# Editing a nanobody against copper resistance protein CopC

Target, CopC from Alphaproteobacteria: MNHFLKLLTLVSFGTAVFSQALAHSDIEMTIPDNEAILEEVPETITIHMISKVRLTKVEMQYEDHPIVKIDISEYKKFQKEFTLTIETMGAGIYGIFWRALGQDGHPMNGSFTFTVIE

Starting nanobody (both chains numbered sequentially): DVQLVESGGGLVQPGGSLRLSCAYSGSTDSIQIMDWYRQAPGKERELVAGIPSEDYVYADSTNYADSVKGRFTISRDSAKNTVYLQMNSLKPEDTAVYYCNAYTDDGRSPATYWGQGTQVTVSS

The two are predicted to dock like this:
């Protein structure tokens, strides 16, 4: 199975989950953009929410490796923008999965992906 | 599922104190954060204070709304499965229904559970 098919499969799963969350339009933008194709692994990711939230979990999956937790301990307040350091794992497909609470206490979650080519 | 029962609300004079209790039960192992919210008449519900579980690796400190810092204290007695909100130096603007909230994460989807609330009324 080549990279193109893996990318489509990951996008399909991410899109399905994110489509249910997107009914509420929680994300304004991400860096990298969802489904972005990059030539170098980014040192950080940015998540910009439409409204202020409290992040409760962010996880990363590189290819088929075990999920790794991303440190969010510096973000304790409700805010719209979060910049997080990620572990560089090399070329391949990265999935980011996030969870948050709104100011009124409602739960939210979503995901985005990006691919690093050699 | 998680069940939450608040108690301890009532009528109190300005400057007085109350202690709210939230007893939690059910699938409590998945609880990551316990929060107190409040909702005054005509206002949106707002976070008052939150306390992470002792084994929650993403946050290790209590959280307070600016309007209650120094006056309110959240605490937990894990042996009694109860979270407390000690409210001192109460003001009329603290009048609201106070809700206990549990945030759970079992590795699939986050969820929250709410108590039915307890009324706090601060009036002279």
């Amino acid at each position: 199975m080549n990279h193109f098919l893996k990318l489509l499969t990951l996008v399909s799963f991410g899109t399905a989950v994110f489509s249910q969350a997107l009914a509420h339009s929680d994300i304004e933008m991400t860096i990298p953009d969802n489904e972005a194709i990059l030539e170098e692994v980014p040192e950080t990711i940015t998540i910009h929410m439409i409204s202020k939230v409290r992040l409760t979990k962010v996880e990363m999956q590189y290819e088929d490796h075990p999920i790794v937790k991303i440190d969010i301990s510096e973000y304790k307040k409700f805010q719209k923008e979060f910049t997080l350091t990620i572990e560089t794992m090399g070329a391949g497909i990265y999935g980011i999965f996030w969870r948050a609470l709104g100011q009124d206490g409602h739960p939210m979650n979503g995901s985005f992906t990006f691919t690093v080519i050699e | 599922d998680v069940q939450l029962v608040e108690s301890g609300g009532g009528l109190v004079q300005p400057g007085g104190s109350l202690r709210l209790s939230c007893a939690y039960s059910g699938s409590t192992d998945s609880i990551q954060i316990m929060d107190w919210y409040r909702q005054a008449p005509g206002k949106e519900r707002e976070l008052v204070a939150g306390i992470p579980s002792e084994d929650y690796v993403y946050a290790d400190s209590t959280n307070y709304a600016d309007s209650v810092k120094g006056r309110f204290t959240i605490s937990r007695d894990s042996a009694k499965n109860t979270v407390y909100l000690q409210m001192n130096s109460l003001k009329p603007e603290d009048t609201a229904v106070y809700y206990c909230n549990a945030y759970t994460d079992d590795g699939r989807s986050p969820a929250t559970y709410w108590g039915q609330g307890t009324q706090v009324t601060v009036s002279s």

Every structure and binding effect here is computed, not measured.

## Mutant 1: P110→I

What happens when isoleucine replaces this CDR3 proline?

Prediction: P110→I is expected to enhance affinity, and the mutant becomes the working design. Isoleucine keeps proline's contacts with target R99, P107 and N109 and also reaches target M108. Broader packing along this strand may outweigh the loss of a hydrogen bond between binder R108's backbone and target R99.

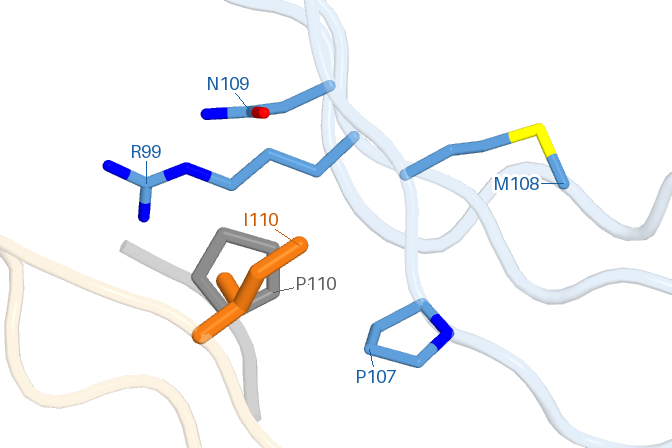
P110→I beside target R99, P107, M108 and N109, with the old side chain gray, the new one orange and target residues blue. Throughout, dashed lines are the polar contacts of just the one model drawn; the text goes by what most predictions agree on, which may be fewer bonds.

## Mutant 2: D35→F, Y56→I, Y103→I

Does a nonpolar replacement in each CDR help?

Prediction: Predicted affinity falls sharply. Binder residue 35 trades its salt bridge with target R54 for packing against target Q103–G105. Neither isoleucine can supply the tyrosines' hydrogen bonds to target T56, and the nanobody sits differently. Any of these changes could contribute.

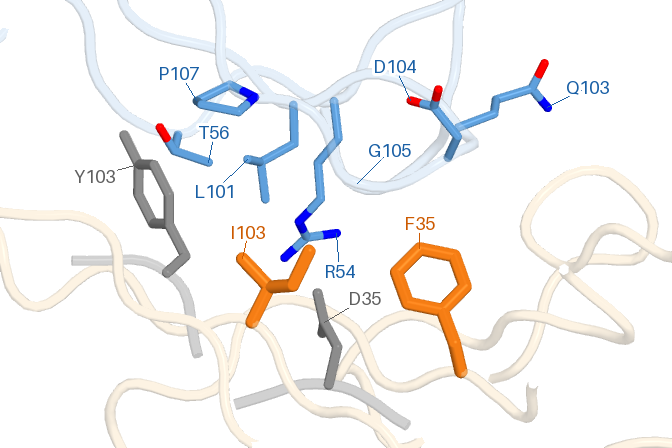
Y103→I and D35→F with target R54, T56, L101 and Q103–G105.

## Mutant 3: R108→S

What follows from shortening this CDR3 arginine to serine?

Prediction: Predicted binding is essentially unchanged, and the edit is not kept. Either residue only grazes target R99, so the long side chain seems to add little. Binder R45 loses its hydrogen bond to target D104's backbone.

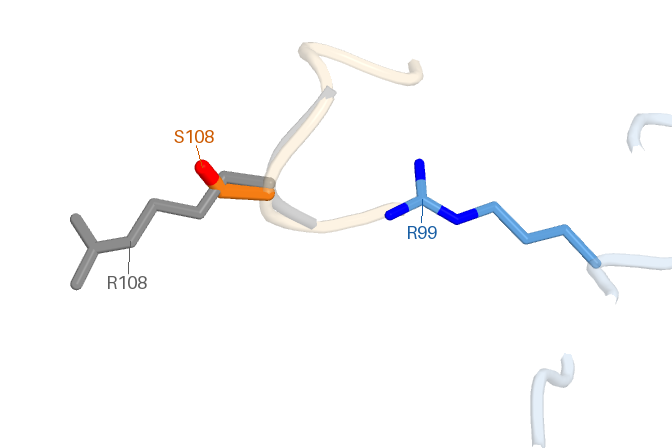
R108→S near target R99, with the old binder laid onto the new pose.

## Mutant 4: Y58→N, D105→Y, T112→K

How does this combination in CDR2 and CDR3 fare?

Prediction: Predicted binding is greatly reduced. Previously, binder Y58 lay against target T56, K57, K69 and I72, binder D105 formed salt bridges with target K57 and R99, and binder T112 met target P107. Removing an acid and adding a lysine plausibly suits this basic surface poorly, but the mutant cannot be placed reliably.

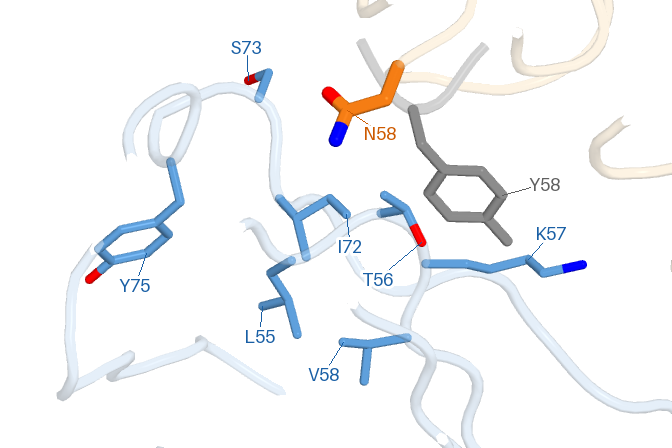
Y58→N with target T56, K57, I72 and neighbors.

## Mutant 5: P52→D, R108→S

What if the serine edit comes with an aspartate in CDR2?

Prediction: Predicted affinity rises, and both edits join the working design. Binder D52 forms a salt bridge with target K76, where proline had no lasting contact, and binder S108's backbone hydrogen-bonds to target R99. Among other shifts, binder I33 settles against target R54 and L101. Since R108→S alone was neutral, the aspartate probably drives the gain, perhaps with serine's help.

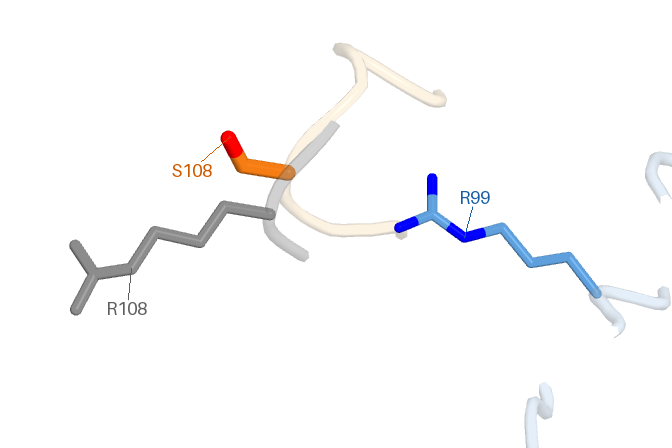
R108→S beside target R99.

## Mutant 6: V57→A

Does trimming this CDR2 valine matter?

Prediction: V57→A is expected to reduce affinity greatly. Neither residue holds a target contact, so direct interactions do not explain it. Binder I33 leaves target R54 and L101, and binder Y37 loses its hydrogen bond to target Q103's backbone. Valine may support the binding conformation indirectly.

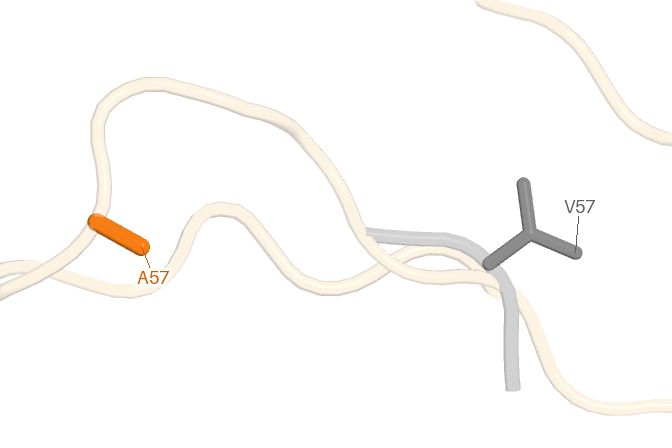
V57→A, with the old binder laid onto the new pose and no target residue near enough to draw.

## Mutant 7: Y58→A, D105→R

What comes of removing a CDR2 ring and reversing a CDR3 charge?

Prediction: Predicted affinity is much lower. Binder Y58 had rested against target R54 and K76, while binder D105 paired with target K57 and R99. Arginine would probably repel that pair, although no dependable complex emerges and the edits cannot be separated.

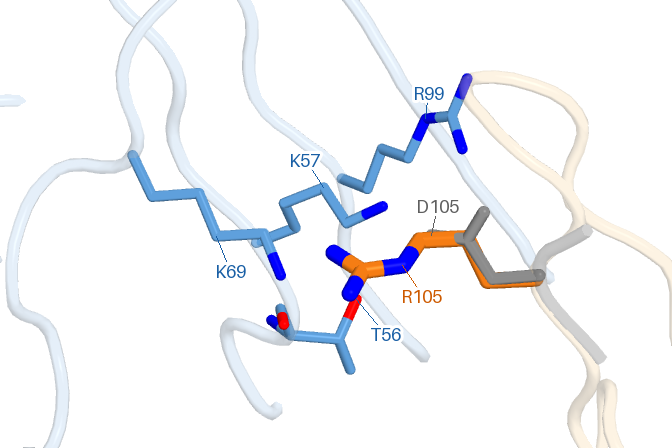
D105→R laid onto the earlier pose, near target T56, K57, K69 and R99.

## Mutant 8: Y103→H, T112→Y

How does CDR3 respond to a smaller ring at one position and a new ring at another?

Prediction: Predicted affinity falls steeply, and the binding geometry becomes uncertain. Binder Y103 had hydrogen-bonded to target T56 and covered target L101 and P107. Binder T112 had touched the same proline and hydrogen-bonded to target G105's backbone. Histidine may be too short, or the new tyrosine too bulky.

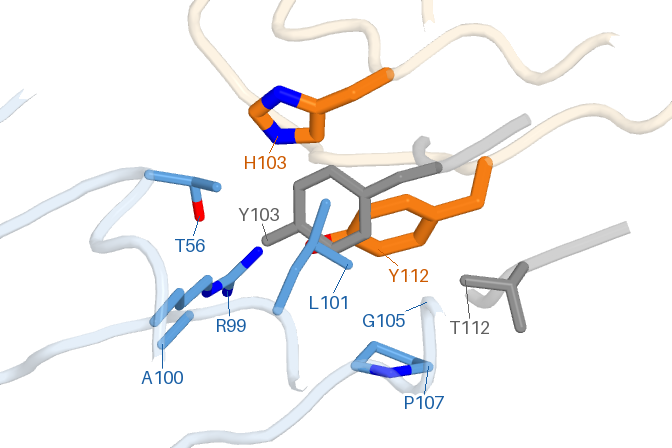
T112→Y and Y103→H with target T56, L101, G105 and P107.

## Mutant 9: Y56→W, Y103→N

What if one tyrosine grows and another shrinks?

Prediction: The pair is expected to reduce affinity substantially. Tryptophan replaces a ring that met target K76, while asparagine probably cannot span target T56, L101 and P107 as binder Y103 did. The modelled arrangement is too uncertain to show new contacts.

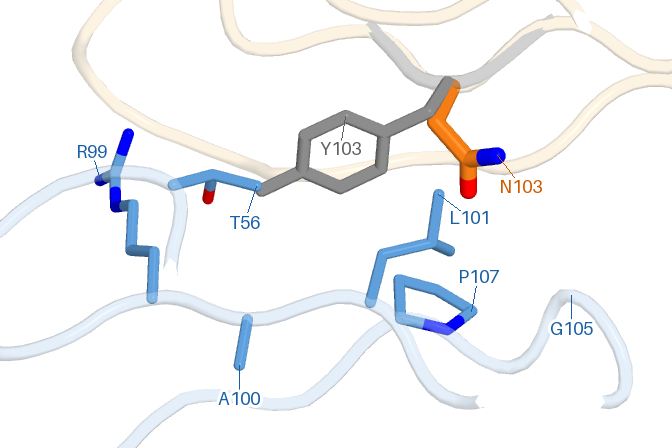
Y103→N laid onto the earlier pose, near target T56, L101 and P107.

## Mutant 10: Y56→F, Y58→R, T112→A

What results from replacing two CDR2 tyrosines and a CDR3 threonine?

Prediction: Predicted binding is reduced. Both edited CDR2 positions disengage, and binder D52 loses its salt bridge with target K76. Binder A112 still meets target P107 but has no hydroxyl to bond with target G105's backbone. Either loop could be responsible.

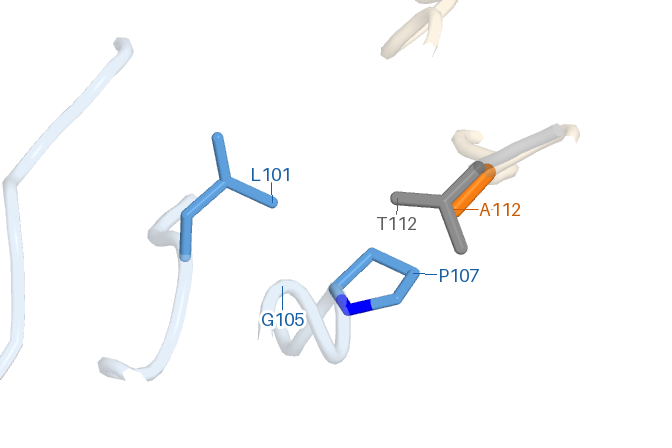
T112→A with target L101, G105 and P107.

## Mutant 11: Y58→P

How does proline fare at this CDR2 position?

Prediction: With Y58→P, predicted affinity is far lower. The ring's contacts with target R54 and K76 vanish, binder D52 and Y56 also release that lysine, and binder I33 leaves target L101. Proline's restricted backbone may disturb how this version of the loop engages.

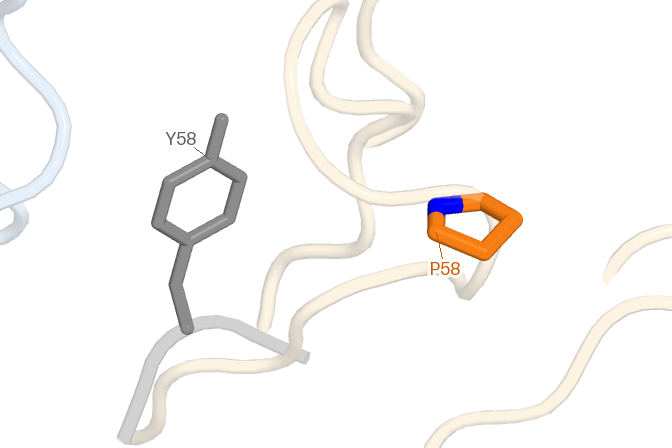
Y58→P, with the old binder laid onto the new pose and no target residue within drawing range.

## Mutant 12: T28→V

Does exchanging a hydroxyl for a methyl in CDR1 matter?

Prediction: T28→V leaves predicted binding about the same, and the working design stands. Neither residue engages the target steadily. Elsewhere, binder E54 gains a salt bridge with target K76, while binder D60 leaves target K77.

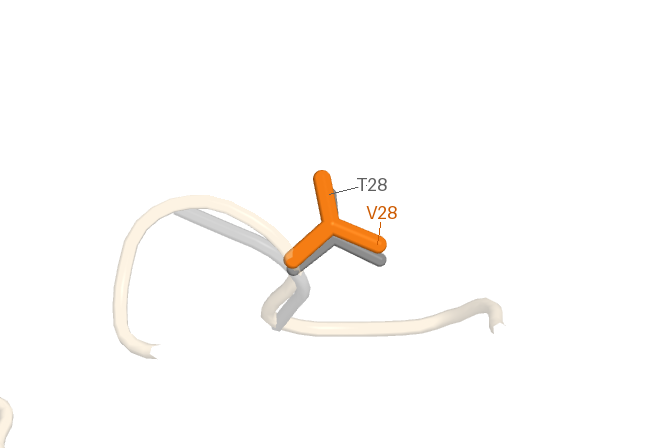
T28→V, with no target residue close enough to show.

## Mutant 13: D35→N, G107→M, S108→R

What happens when a CDR1 acid is neutralized and two CDR3 residues grow?

Prediction: Predicted affinity falls. Binder N35 gives up the salt bridge with target R54, and binder D52 switches to that arginine from target K76. Binder M107 retains a backbone hydrogen bond to target R99, but binder R108 does not. That loss may contribute, though no edit is isolated.

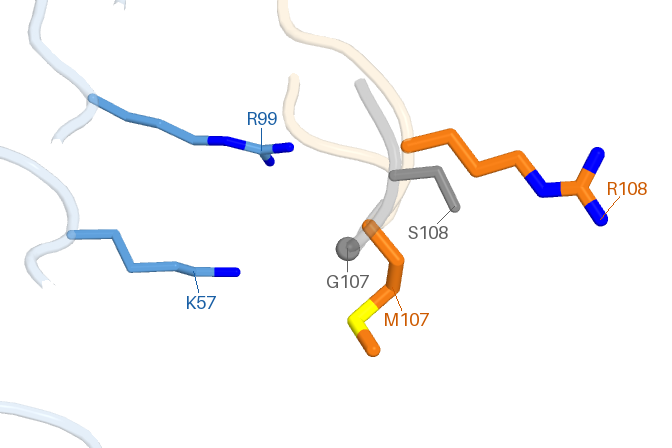
G107→M and S108→R near target K57 and R99.

## Mutant 14: T28→V, D35→G, Y56→H

How do valine and glycine in CDR1 combine with histidine in CDR2?

Prediction: Predicted binding is improved, and all three enter the working design. None of the new residues holds a target contact, whereas binder D35 had paired with target R54 and binder Y56 had met target K76. Binder D52 moves from that lysine to target R54, while binder Y37 and L47 gain packing against target G105 and Q103, respectively. Glycine may let the framework settle closer, but the gain belongs to the combination.

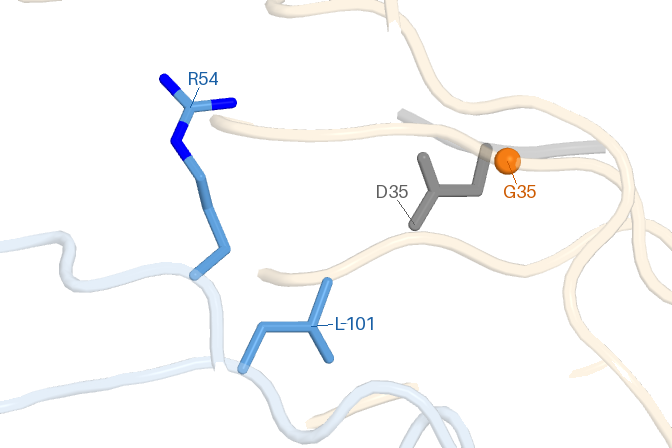
D35→G with target R54 and L101.

## Mutant 15: Y58→P

What does this proline do in the updated working design?

Prediction: Predicted binding is roughly unchanged, and Y58→P is not adopted. Binder Y58 now only brushes target R54, and proline makes no persistent contact. Compared with mutant 11, there is apparently little here to lose.

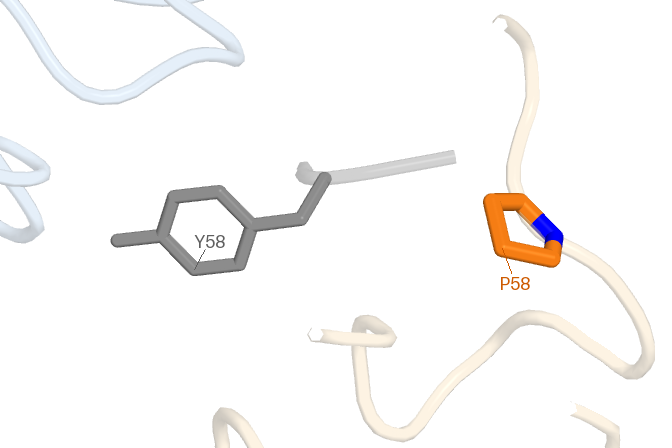
Y58→P, with the old binder overlaid on the new pose and no target residue near enough to appear.

## Mutant 16: Y58→G, I110→P, A111→S

What if CDR3 regains its proline, with a serine beside it and a glycine in CDR2?

Prediction: These edits are expected to reduce affinity. Binder Y58 and A111 had only marginal contacts, but binder P110 no longer reaches target M108, undoing the contact gained in mutant 1. Binder Y37 also loses hydrogen bonds to the backbone of target Q103 and G105. New contacts with target K77 and Q103 apparently do not compensate.

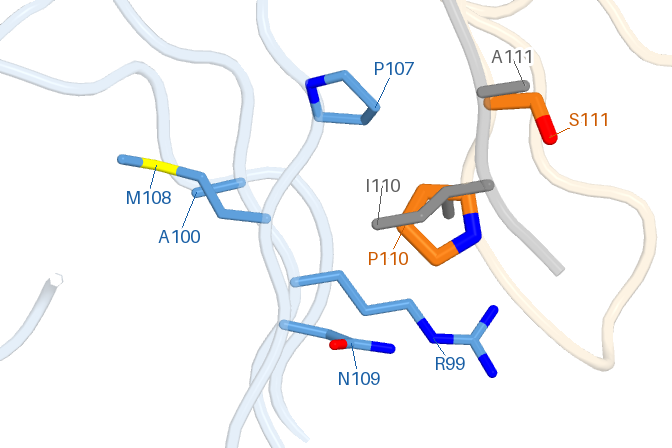
I110→P and A111→S with target R99 and P107–N109.

## What does CopC want from a binder?

Mutant 14 is the best design overall, with far higher predicted affinity than the start. It carries T28→V, D35→G, P52→D, Y56→H, R108→S and P110→I.

Final sequence: DVQLVESGGGLVQPGGSLRLSCAYSGSVDSIQIMGWYRQAPGKERELVAGIDSEDHVYADSTNYADSVKGRFTISRDSAKNTVYLQMNSLKPEDTAVYYCNAYTDDGSSIATYWGQGTQVTVSS

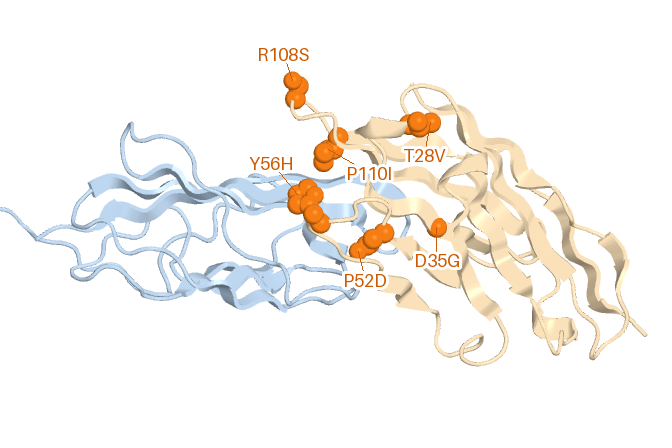
The final complex, with the target pale blue, the binder pale orange and side chains that differ from the start as orange spheres.

The predictions favor acids facing the target's basic residues: binder D105 at target K57 and R99, and binder D52 at target R54. In CDR3 they favor hydrophobic I110 along target P107–N109, tyrosine at 103 spanning target T56 and L101, and a small hydroxyl side chain at 112 bonding to target G105. The backbone of binder G107 and S108 holds target R99. Binder I33 covers target R54 and L101, while framework Y37, L47 and W114 supply large side chains around target Q103–G105.

The predictions argue against trimming binder V57, restoring proline at 110, or replacing binder Y103, D105 or T112, although those three were edited only in combinations. Binder positions 35, 56 and 58 depend on context, so judge each by its contacts in the current design.